Mutational analysis of a nanobody designed against a copper-exporting ATPase

The target was putative copper-exporting P-type ATPase A from Methanosarcinaceae, possibly a single domain of it.

Target sequence: MTQEIININGMMCGHCQATVEKAIKAVKGVKNVKVDLEKKQAAVEYDDAATDMSKIKKAVTDAGYEVVV

Starting nanobody, numbered sequentially along the chain: QVQLVESGGGLVQAGGSLTLSCVASGRTDSLENMGWFRQAPGKEREFVAAIILVFDSPNYADSVKGRFTISRDDAKNTVYLQMNSLKPEETAVYYCAASLHINYRRLRREPDYWGQGTQVTVSS

Folding the sequences together gives this model.
Amino acid sequence: MTQEIININGMMCGHCQATVEKAIKAVKGVKNVKVDLEKKQAAVEYDDAATDMSKIKKAVTDAGYEVVV
Amino acid sequence: QVQLVESGGGLVQAGGSLTLSCVASGRTDSLENMGWFRQAPGKEREFVAAIILVFDSPNYADSVKGRFTISRDDAKNTVYLQMNSLKPEETAVYYCAASLHINYRRLRREPDYWGQGTQVTVSS
């Protein structure tokens, strides 16, 4: 299991939080996700044999939110 | 700055149980991971257990799996290590550790903060 923090712009409310959490959780191999609106971050736990951060970040951008480096 | 203070160490007979506590103070909102290491006399410090705070996800060394339980009380910024079925070879100084990084491998290699340690002695 690997854990990472993703910085995300454009999350303004609880609806955005739920949308991003669903998008990330739908990626095969993602085990846990928690979005923090105040910190503008998503904490993610995933199986690095099944997925990687590139696919998870793509899920965030496909949902309409900017991933900050 | 984060300060970690351990408590709960002491003398226990083999097969017995002990609970260690670690209280974090200071800028604790940045902590992502907390855990325990131990160092027996003449040995290198070794990882025992850790918990990823945001997920409540525990990780254990193989040698303690099934006997030790790590948990936390978020309201008190406190992490606990419940140690059951203790063996004499588990006599060591137990150190609380914490990391600013969520990845548990970073905690295992180079924690950002250390406590002072608490002595656990398991007698035959």

All structures and binding outcomes below were computed, and none was tested by experiment.

The first round put arginine in place of Tyr104 in CDR3 of the nanobody. According to the model, this likely had little effect on binding. Both residues formed a backbone hydrogen bond to the target's Gln3, a contact that does not require a particular side chain. The starting design remained the template, the best design so far and the basis for the next mutations.

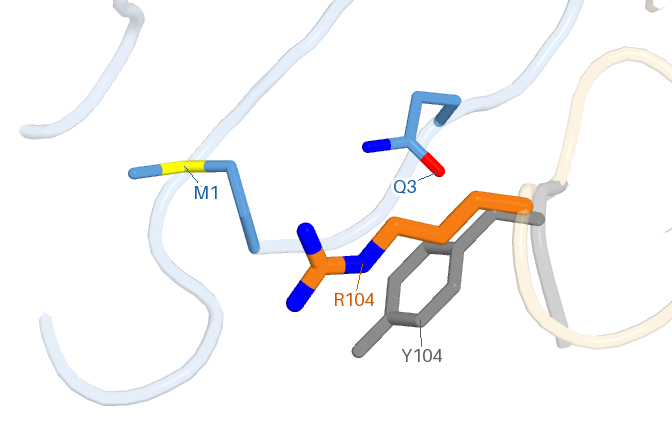
Arginine in place of Tyr104 near target Met1 and Gln3, with the old side chain gray, the new one orange and target residues blue. In every panel, a dashed line is a polar contact in that particular model; only those that persist from model to model count as bonds in the text.

Round two placed threonine at Ile52, glycine at Asp56 and threonine at Ser57 in CDR2, with glutamate at Tyr104. The set appeared to impair predicted binding and was discarded. Ile52 had rested against target Gln3, Ser57 had grazed target Asn32 and Glu45, and Asp56 had made no lasting contact. The variant could not be placed reliably on the target. The smaller, more polar threonine may have covered Gln3 poorly, but no mutation could be singled out.

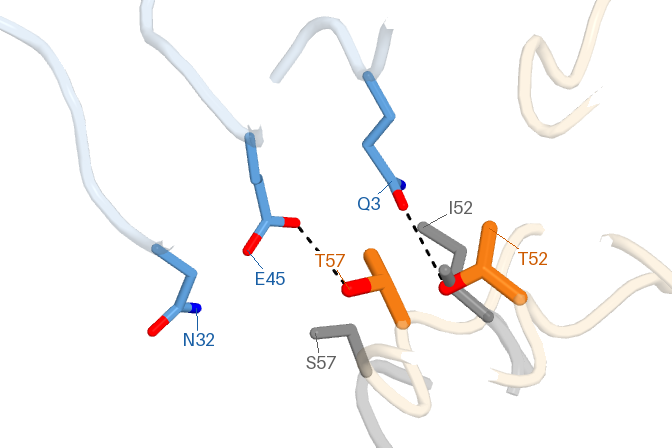
Threonine in place of Ile52 and Ser57, with target Gln3, Asn32 and Glu45.

With leucine in place of Ile102 and serine in place of Asn103 in round three, predicted affinity decreased. In the template, which was retained, Ile102 lay along target Gln3, Glu4 and Ile5, while Asn103 only brushed target Thr2 and Gln3. The variant's binding geometry was uncertain. Leucine branches farther from the backbone than isoleucine and may have fitted this strand differently, although the serine could also have been responsible.

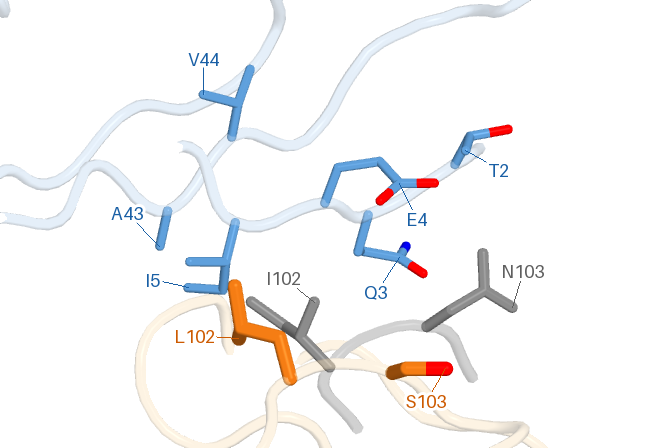
Leucine at 102 and serine at 103 beside target residues Thr2 to Ile5.

Round four introduced tyrosine in place of Glu32 in CDR1 and arginine in place of Ser57. By the model's account, the pair likely enhanced binding. Glu32 had scarcely reached target Ile5, whereas the tyrosine leaned against it and hydrogen-bonded to target Gln41, as suits a hydrophobic ring with a polar tip. Arg57 lay against target Glu45 and formed a salt bridge with it. The nanobody's Val54 and Ile102 also gained contact with target Ala43. Either mutation or both could have supplied the gain, and the variant became the template.

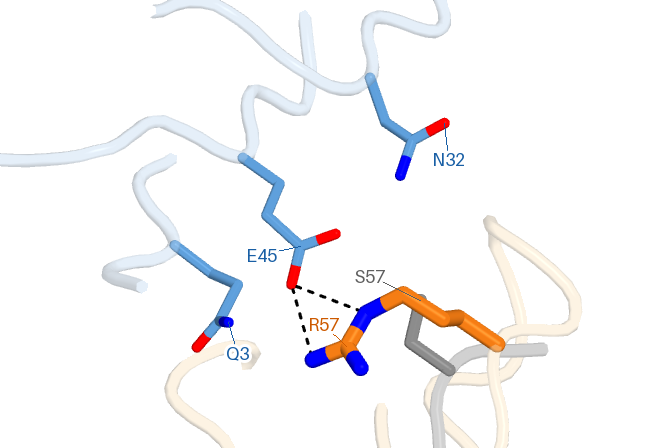
Arginine in place of Ser57, with target Gln3, Asn32 and Glu45.

In round five, isoleucine in place of Phe55 in CDR2 appeared to impair modelled binding severely. The phenylalanine had spread across neighboring target strands, covering Asn32, Val33, Ala43, Val44 and Glu45. With isoleucine, no dependable complex emerged, which suggested that hydrophobicity could not substitute for a broad, flat ring. Phe55 was kept.

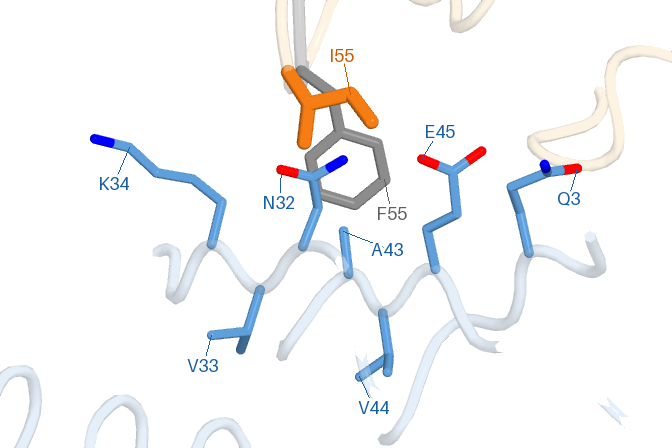
Isoleucine in place of Phe55, overlaid on the template's pose near target Asn32 to Lys34 and Ala43 to Glu45.

Round six combined isoleucine at Arg57, valine at Ile102, lysine at Asn103 and leucine at Arg105. As a result, predicted affinity fell sharply, and the template stood. Although the variant's pose was unresolved, isoleucine could not have kept the salt bridge to target Glu45, nor leucine offered a side-chain hydrogen bond to replace that between Arg105 and the backbone of target Met1. Valine also presented less surface than Ile102. These costs could not be separated.

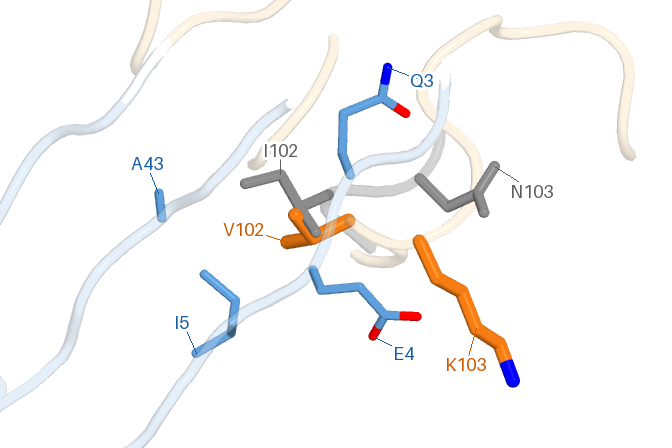
Valine at 102 and lysine at 103, overlaid on the template's pose near target Gln3, Glu4, Ile5 and Ala43.

Round seven put glutamine in place of Tyr32, isoleucine in place of Val54, valine in place of Asn103 and arginine in place of Tyr104. The model indicated that these likely diminished binding greatly, and they were dropped. It found no credible arrangement of the two proteins. Glutamine lacked the ring that had met target Ile5, and isoleucine added bulk where Val54 adjoined target Lys34 and Ala43. Arg104, neutral on its own earlier, was a less likely cause.

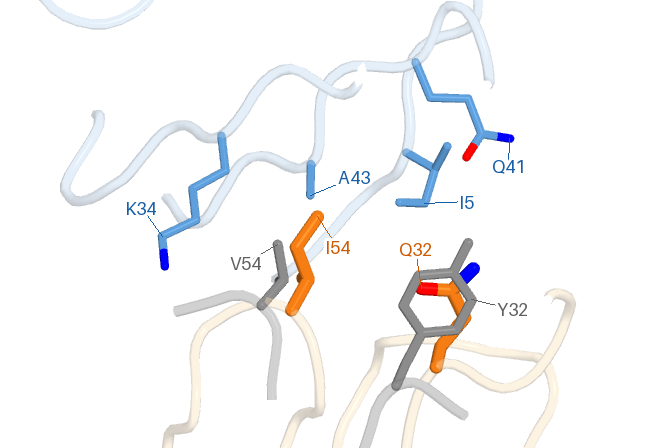
Isoleucine at 54 and glutamine at 32, with target Ile5, Lys34, Gln41 and Ala43.

In round eight, glutamate in place of Tyr104 appeared to improve predicted binding. It preserved the backbone hydrogen bond to target Gln3, added another hydrogen bond to that residue and settled against it. A carboxylate can accept a hydrogen bond from a glutamine amide, and this closer engagement, seen with neither tyrosine nor arginine, presumably outweighed the nearby negative charge of target Glu45. Glu104 entered the template, which suggested that the loss in round two had come from the CDR2 mutations.

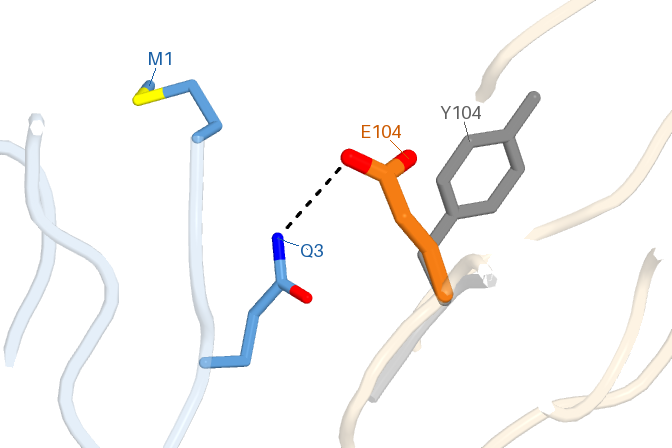
Glutamate in place of Tyr104, with target Met1 and Gln3.

Round nine placed histidine at Ile52 and aspartate at Arg57, whereupon predicted affinity dropped steeply. The model could not position the variant with confidence. Aspartate put a negative charge where arginine had paired with target Glu45, plausibly turning attraction into repulsion, while histidine brought a polar ring to the spot where Ile52 met target Gln3. Neither was adopted.

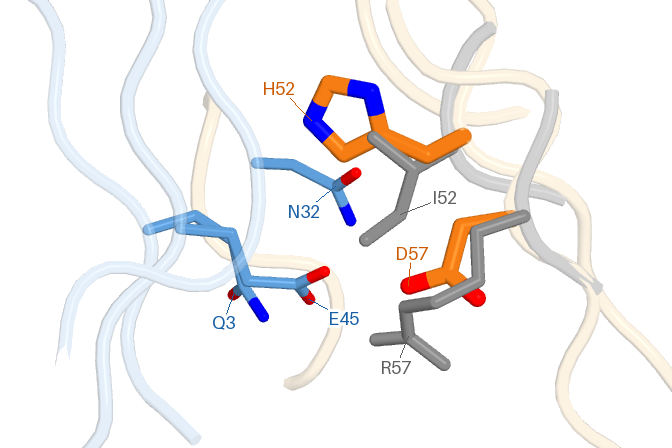
Aspartate at 57 and histidine at 52, overlaid on the template's pose near target Gln3, Asn32 and Glu45.

Round ten introduced asparagine at Asp29 and tryptophan at Ser30 in CDR1, with aspartate at His101 and phenylalanine at Leu107 in CDR3. In the model's view, they likely enhanced binding. Asn29 retained the backbone hydrogen bond to target Lys39, and Trp30 lay against that lysine, which serine had not steadily contacted. An indole ring is well suited to lysine's long aliphatic chain. Positions 101 and 107 stayed clear of the target, yet the nanobody's Asn103 gained a hydrogen bond to the backbone of target Gln3, and its Arg106 a salt bridge to target Glu4, perhaps through a shift in CDR3. All four mutations passed into the template, their separate contributions unknown.

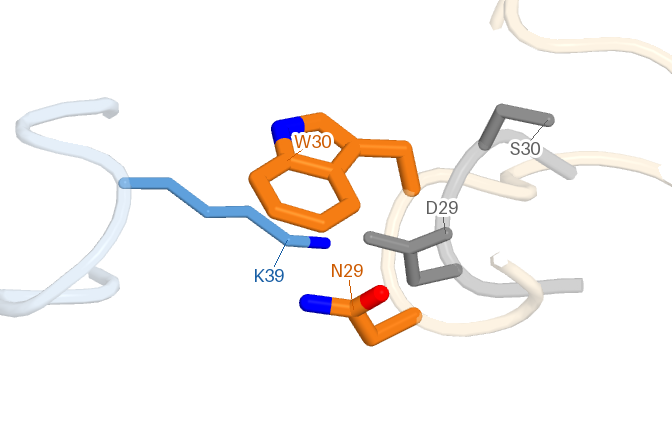
Asparagine at 29 and tryptophan at 30 beside target Lys39.

In round eleven, tyrosine at Arg57, aspartate at Asn103, methionine at Glu104 and serine at Arg106 appeared to weaken modelled binding greatly. The salt bridges to target Glu45 and Glu4 both disappeared. Asp103 lacked the hydrogen bonds that asparagine had made to target Thr2 and the Gln3 backbone, and Met104 kept only its backbone bond to Gln3. This broad loss of polar contacts probably explained the decline, and the template was unchanged.

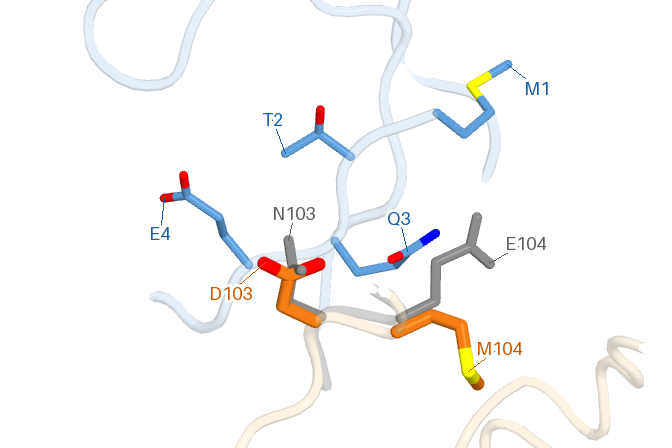
Methionine at 104 and aspartate at 103, with target Met1 to Glu4.

With arginine in place of Phe55 and isoleucine in place of Arg57 in round twelve, predicted affinity decreased markedly, and no trustworthy pose was obtained. The pair removed both the ring over the target strands and the salt-bridge partner of target Glu45. A positive charge at 55 evidently did not compensate, and the variant was set aside.

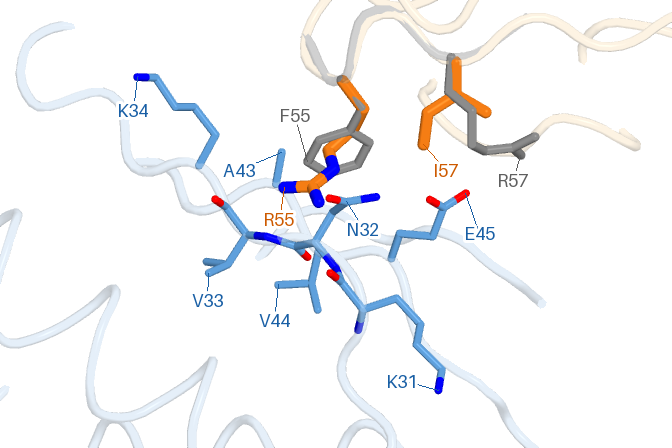
Arginine at 55 and isoleucine at 57, overlaid on the template's pose near target Lys31 to Lys34 and Ala43 to Glu45.

Round thirteen put phenylalanine in place of Tyr32 and leucine in place of Ile102. From the model's results, these likely diminished binding substantially, so the template was kept. Conservative as the mutations were, the complex became ill defined. Phenylalanine lacked the hydroxyl for bonding to target Gln41, and leucine altered the shape presented to target Gln3, Glu4, Ile5 and Ala43. Either might have mattered.

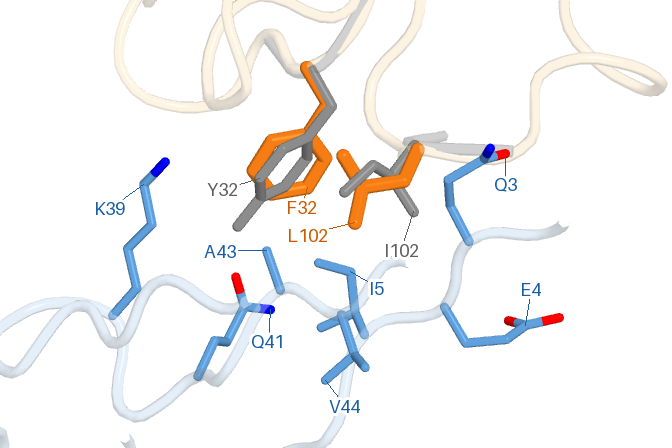
Leucine at 102 and phenylalanine at 32, overlaid on the template's pose near target Gln3, Glu4, Ile5, Gln41 and Ala43.

In round fourteen, tyrosine in place of Phe55 appeared to impair predicted binding severely and was rejected. A single added hydroxyl left the model without a reliable pose. The patch around target Val33, Ala43 and Val44 may have offered that group neither room nor a hydrogen-bonding partner, so aromatic character alone seemed insufficient.

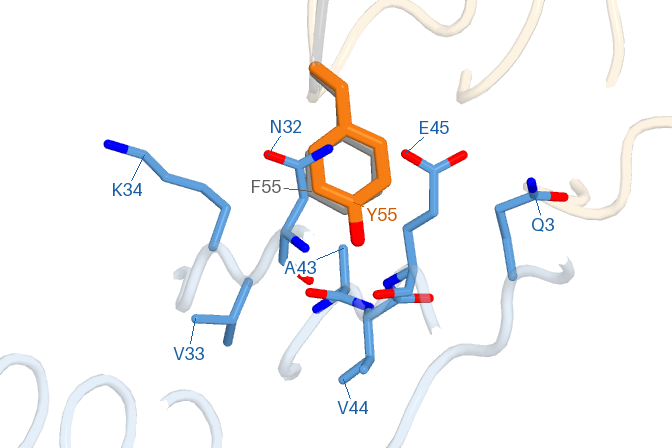
Tyrosine in place of Phe55, overlaid on the template's pose near target Asn32 to Lys34 and Ala43 to Glu45.

Round fifteen placed serine at Asp101, leucine at Ile102, serine at Asn103 and tyrosine at Arg109. In consequence, predicted affinity decreased, and the template stayed. Leu102 contacted the same target residues as isoleucine, and positions 101 and 109 remained uninvolved. Ser103, however, lost the hydrogen bonds to target Thr2 and Gln3. The nanobody's Glu104 also ceased to rest against Gln3, and its Arg106 parted from target Glu4. The contacts thus pointed toward the shorter side chain at 103, without isolating it.

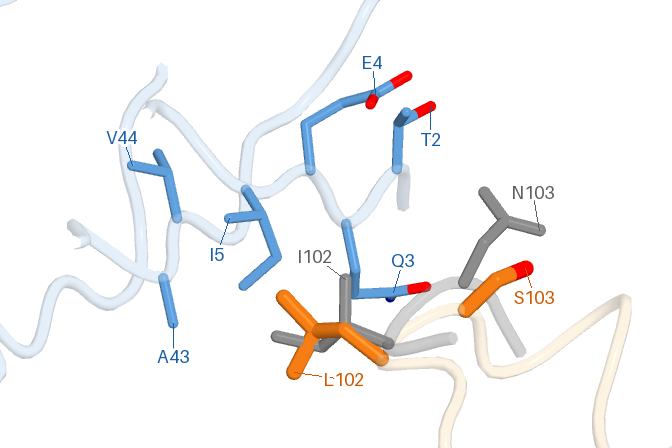
Leucine at 102 and serine at 103, with target Thr2 to Ile5, Ala43 and Val44.

Round sixteen put glutamate in place of Arg109 in CDR3. According to the model, this likely left binding about the same. Neither side chain made sustained contact with the target, which would explain why a charge reversal was tolerated. The template kept Arg109.

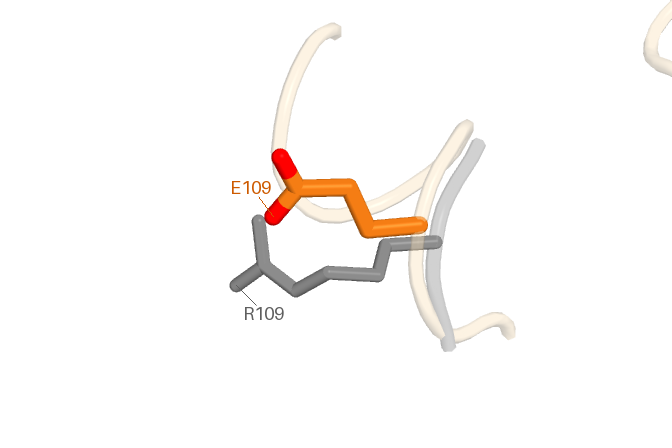
Glutamate in place of Arg109, with no target residue close enough to be drawn.

Round seventeen restored serine at Trp30, glutamate at Tyr32, tyrosine at Glu104 and leucine at Phe107. These reversions appeared to impair modelled binding greatly and were not retained. Ser30 no longer engaged target Lys39, and Glu32 merely skimmed that lysine instead of meeting target Ile5 and Gln41. Tyr104 kept only the backbone bond to target Gln3. The bond from the nanobody's Asn103 to the Gln3 backbone and the salt bridge from its Arg106 to target Glu4 were also lost, supporting the collective value of the earlier mutations.

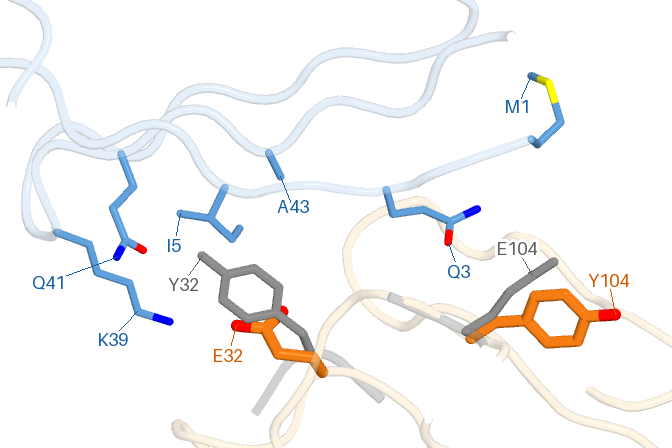
Tyrosine at 104 and glutamate at 32, with target Gln3, Ile5, Lys39 and Gln41.

With asparagine in place of Phe55 in round eighteen, predicted affinity fell sharply, and the template again stood. The variant had no well-supported position on the target. A small polar amide presumably could not cover the surface from target Asn32 to Glu45 that the ring had spanned across the strands.

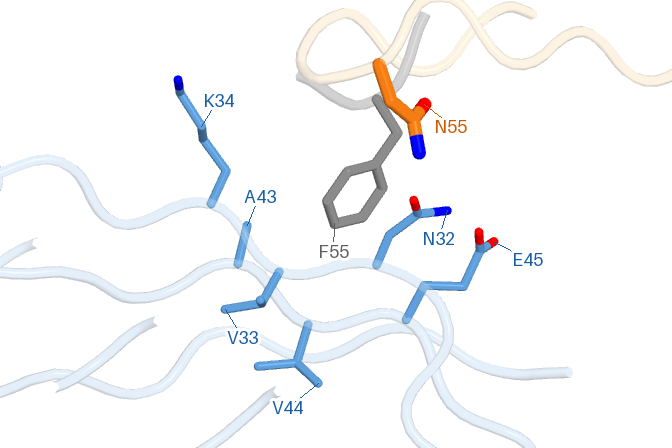
Asparagine in place of Phe55, overlaid on the template's pose near target Asn32 to Lys34 and Ala43 to Glu45.

The best design overall was the template established in round ten, carrying Asn29, Trp30, Tyr32, Arg57, Asp101, Glu104 and Phe107. Its interface was modelled with confidence, and it was predicted to bind far better than the starting nanobody.

Final sequence: QVQLVESGGGLVQAGGSLTLSCVASGRTNWLYNMGWFRQAPGKEREFVAAIILVFDRPNYADSVKGRFTISRDDAKNTVYLQMNSLKPEETAVYYCAASLDINERRFRREPDYWGQGTQVTVSS

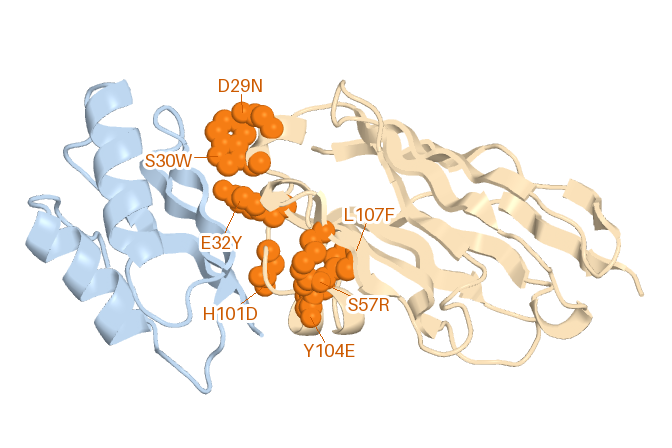
The whole final complex, with the target pale blue, the nanobody pale orange and side chains that differ from the start as orange spheres.

Taken together, the predictions favored a binder that covered the target's strands with closely fitting nonpolar side chains and added polar contacts around them. The clearest requirement was phenylalanine at nanobody position 55, over target Asn32, Val33, Ala43, Val44 and Glu45. Glutamate at 104, against target Gln3, was the only gain traced to a single mutation. Evidence from combined mutations favored the branched aliphatic residues Ile52, Val54 and Ile102 against target Gln3 to Ile5, Lys34 and Ala43, along with tyrosine at 32 for target Ile5 and Gln41. It also favored tryptophan at 30 for target Lys39, asparagine at 103 for target Thr2 and Gln3, and arginines at 57 and 106 opposite target Glu45 and Glu4. Positions 29 and 104 supplied backbone hydrogen bonds that survived changes of side chain, and position 109 tolerated either charge. The predictions argued against replacing Phe55, even with tyrosine, against removing or reversing the charge at 57, and against assuming that conservative substitutions at 32, 102 or 103 would be harmless.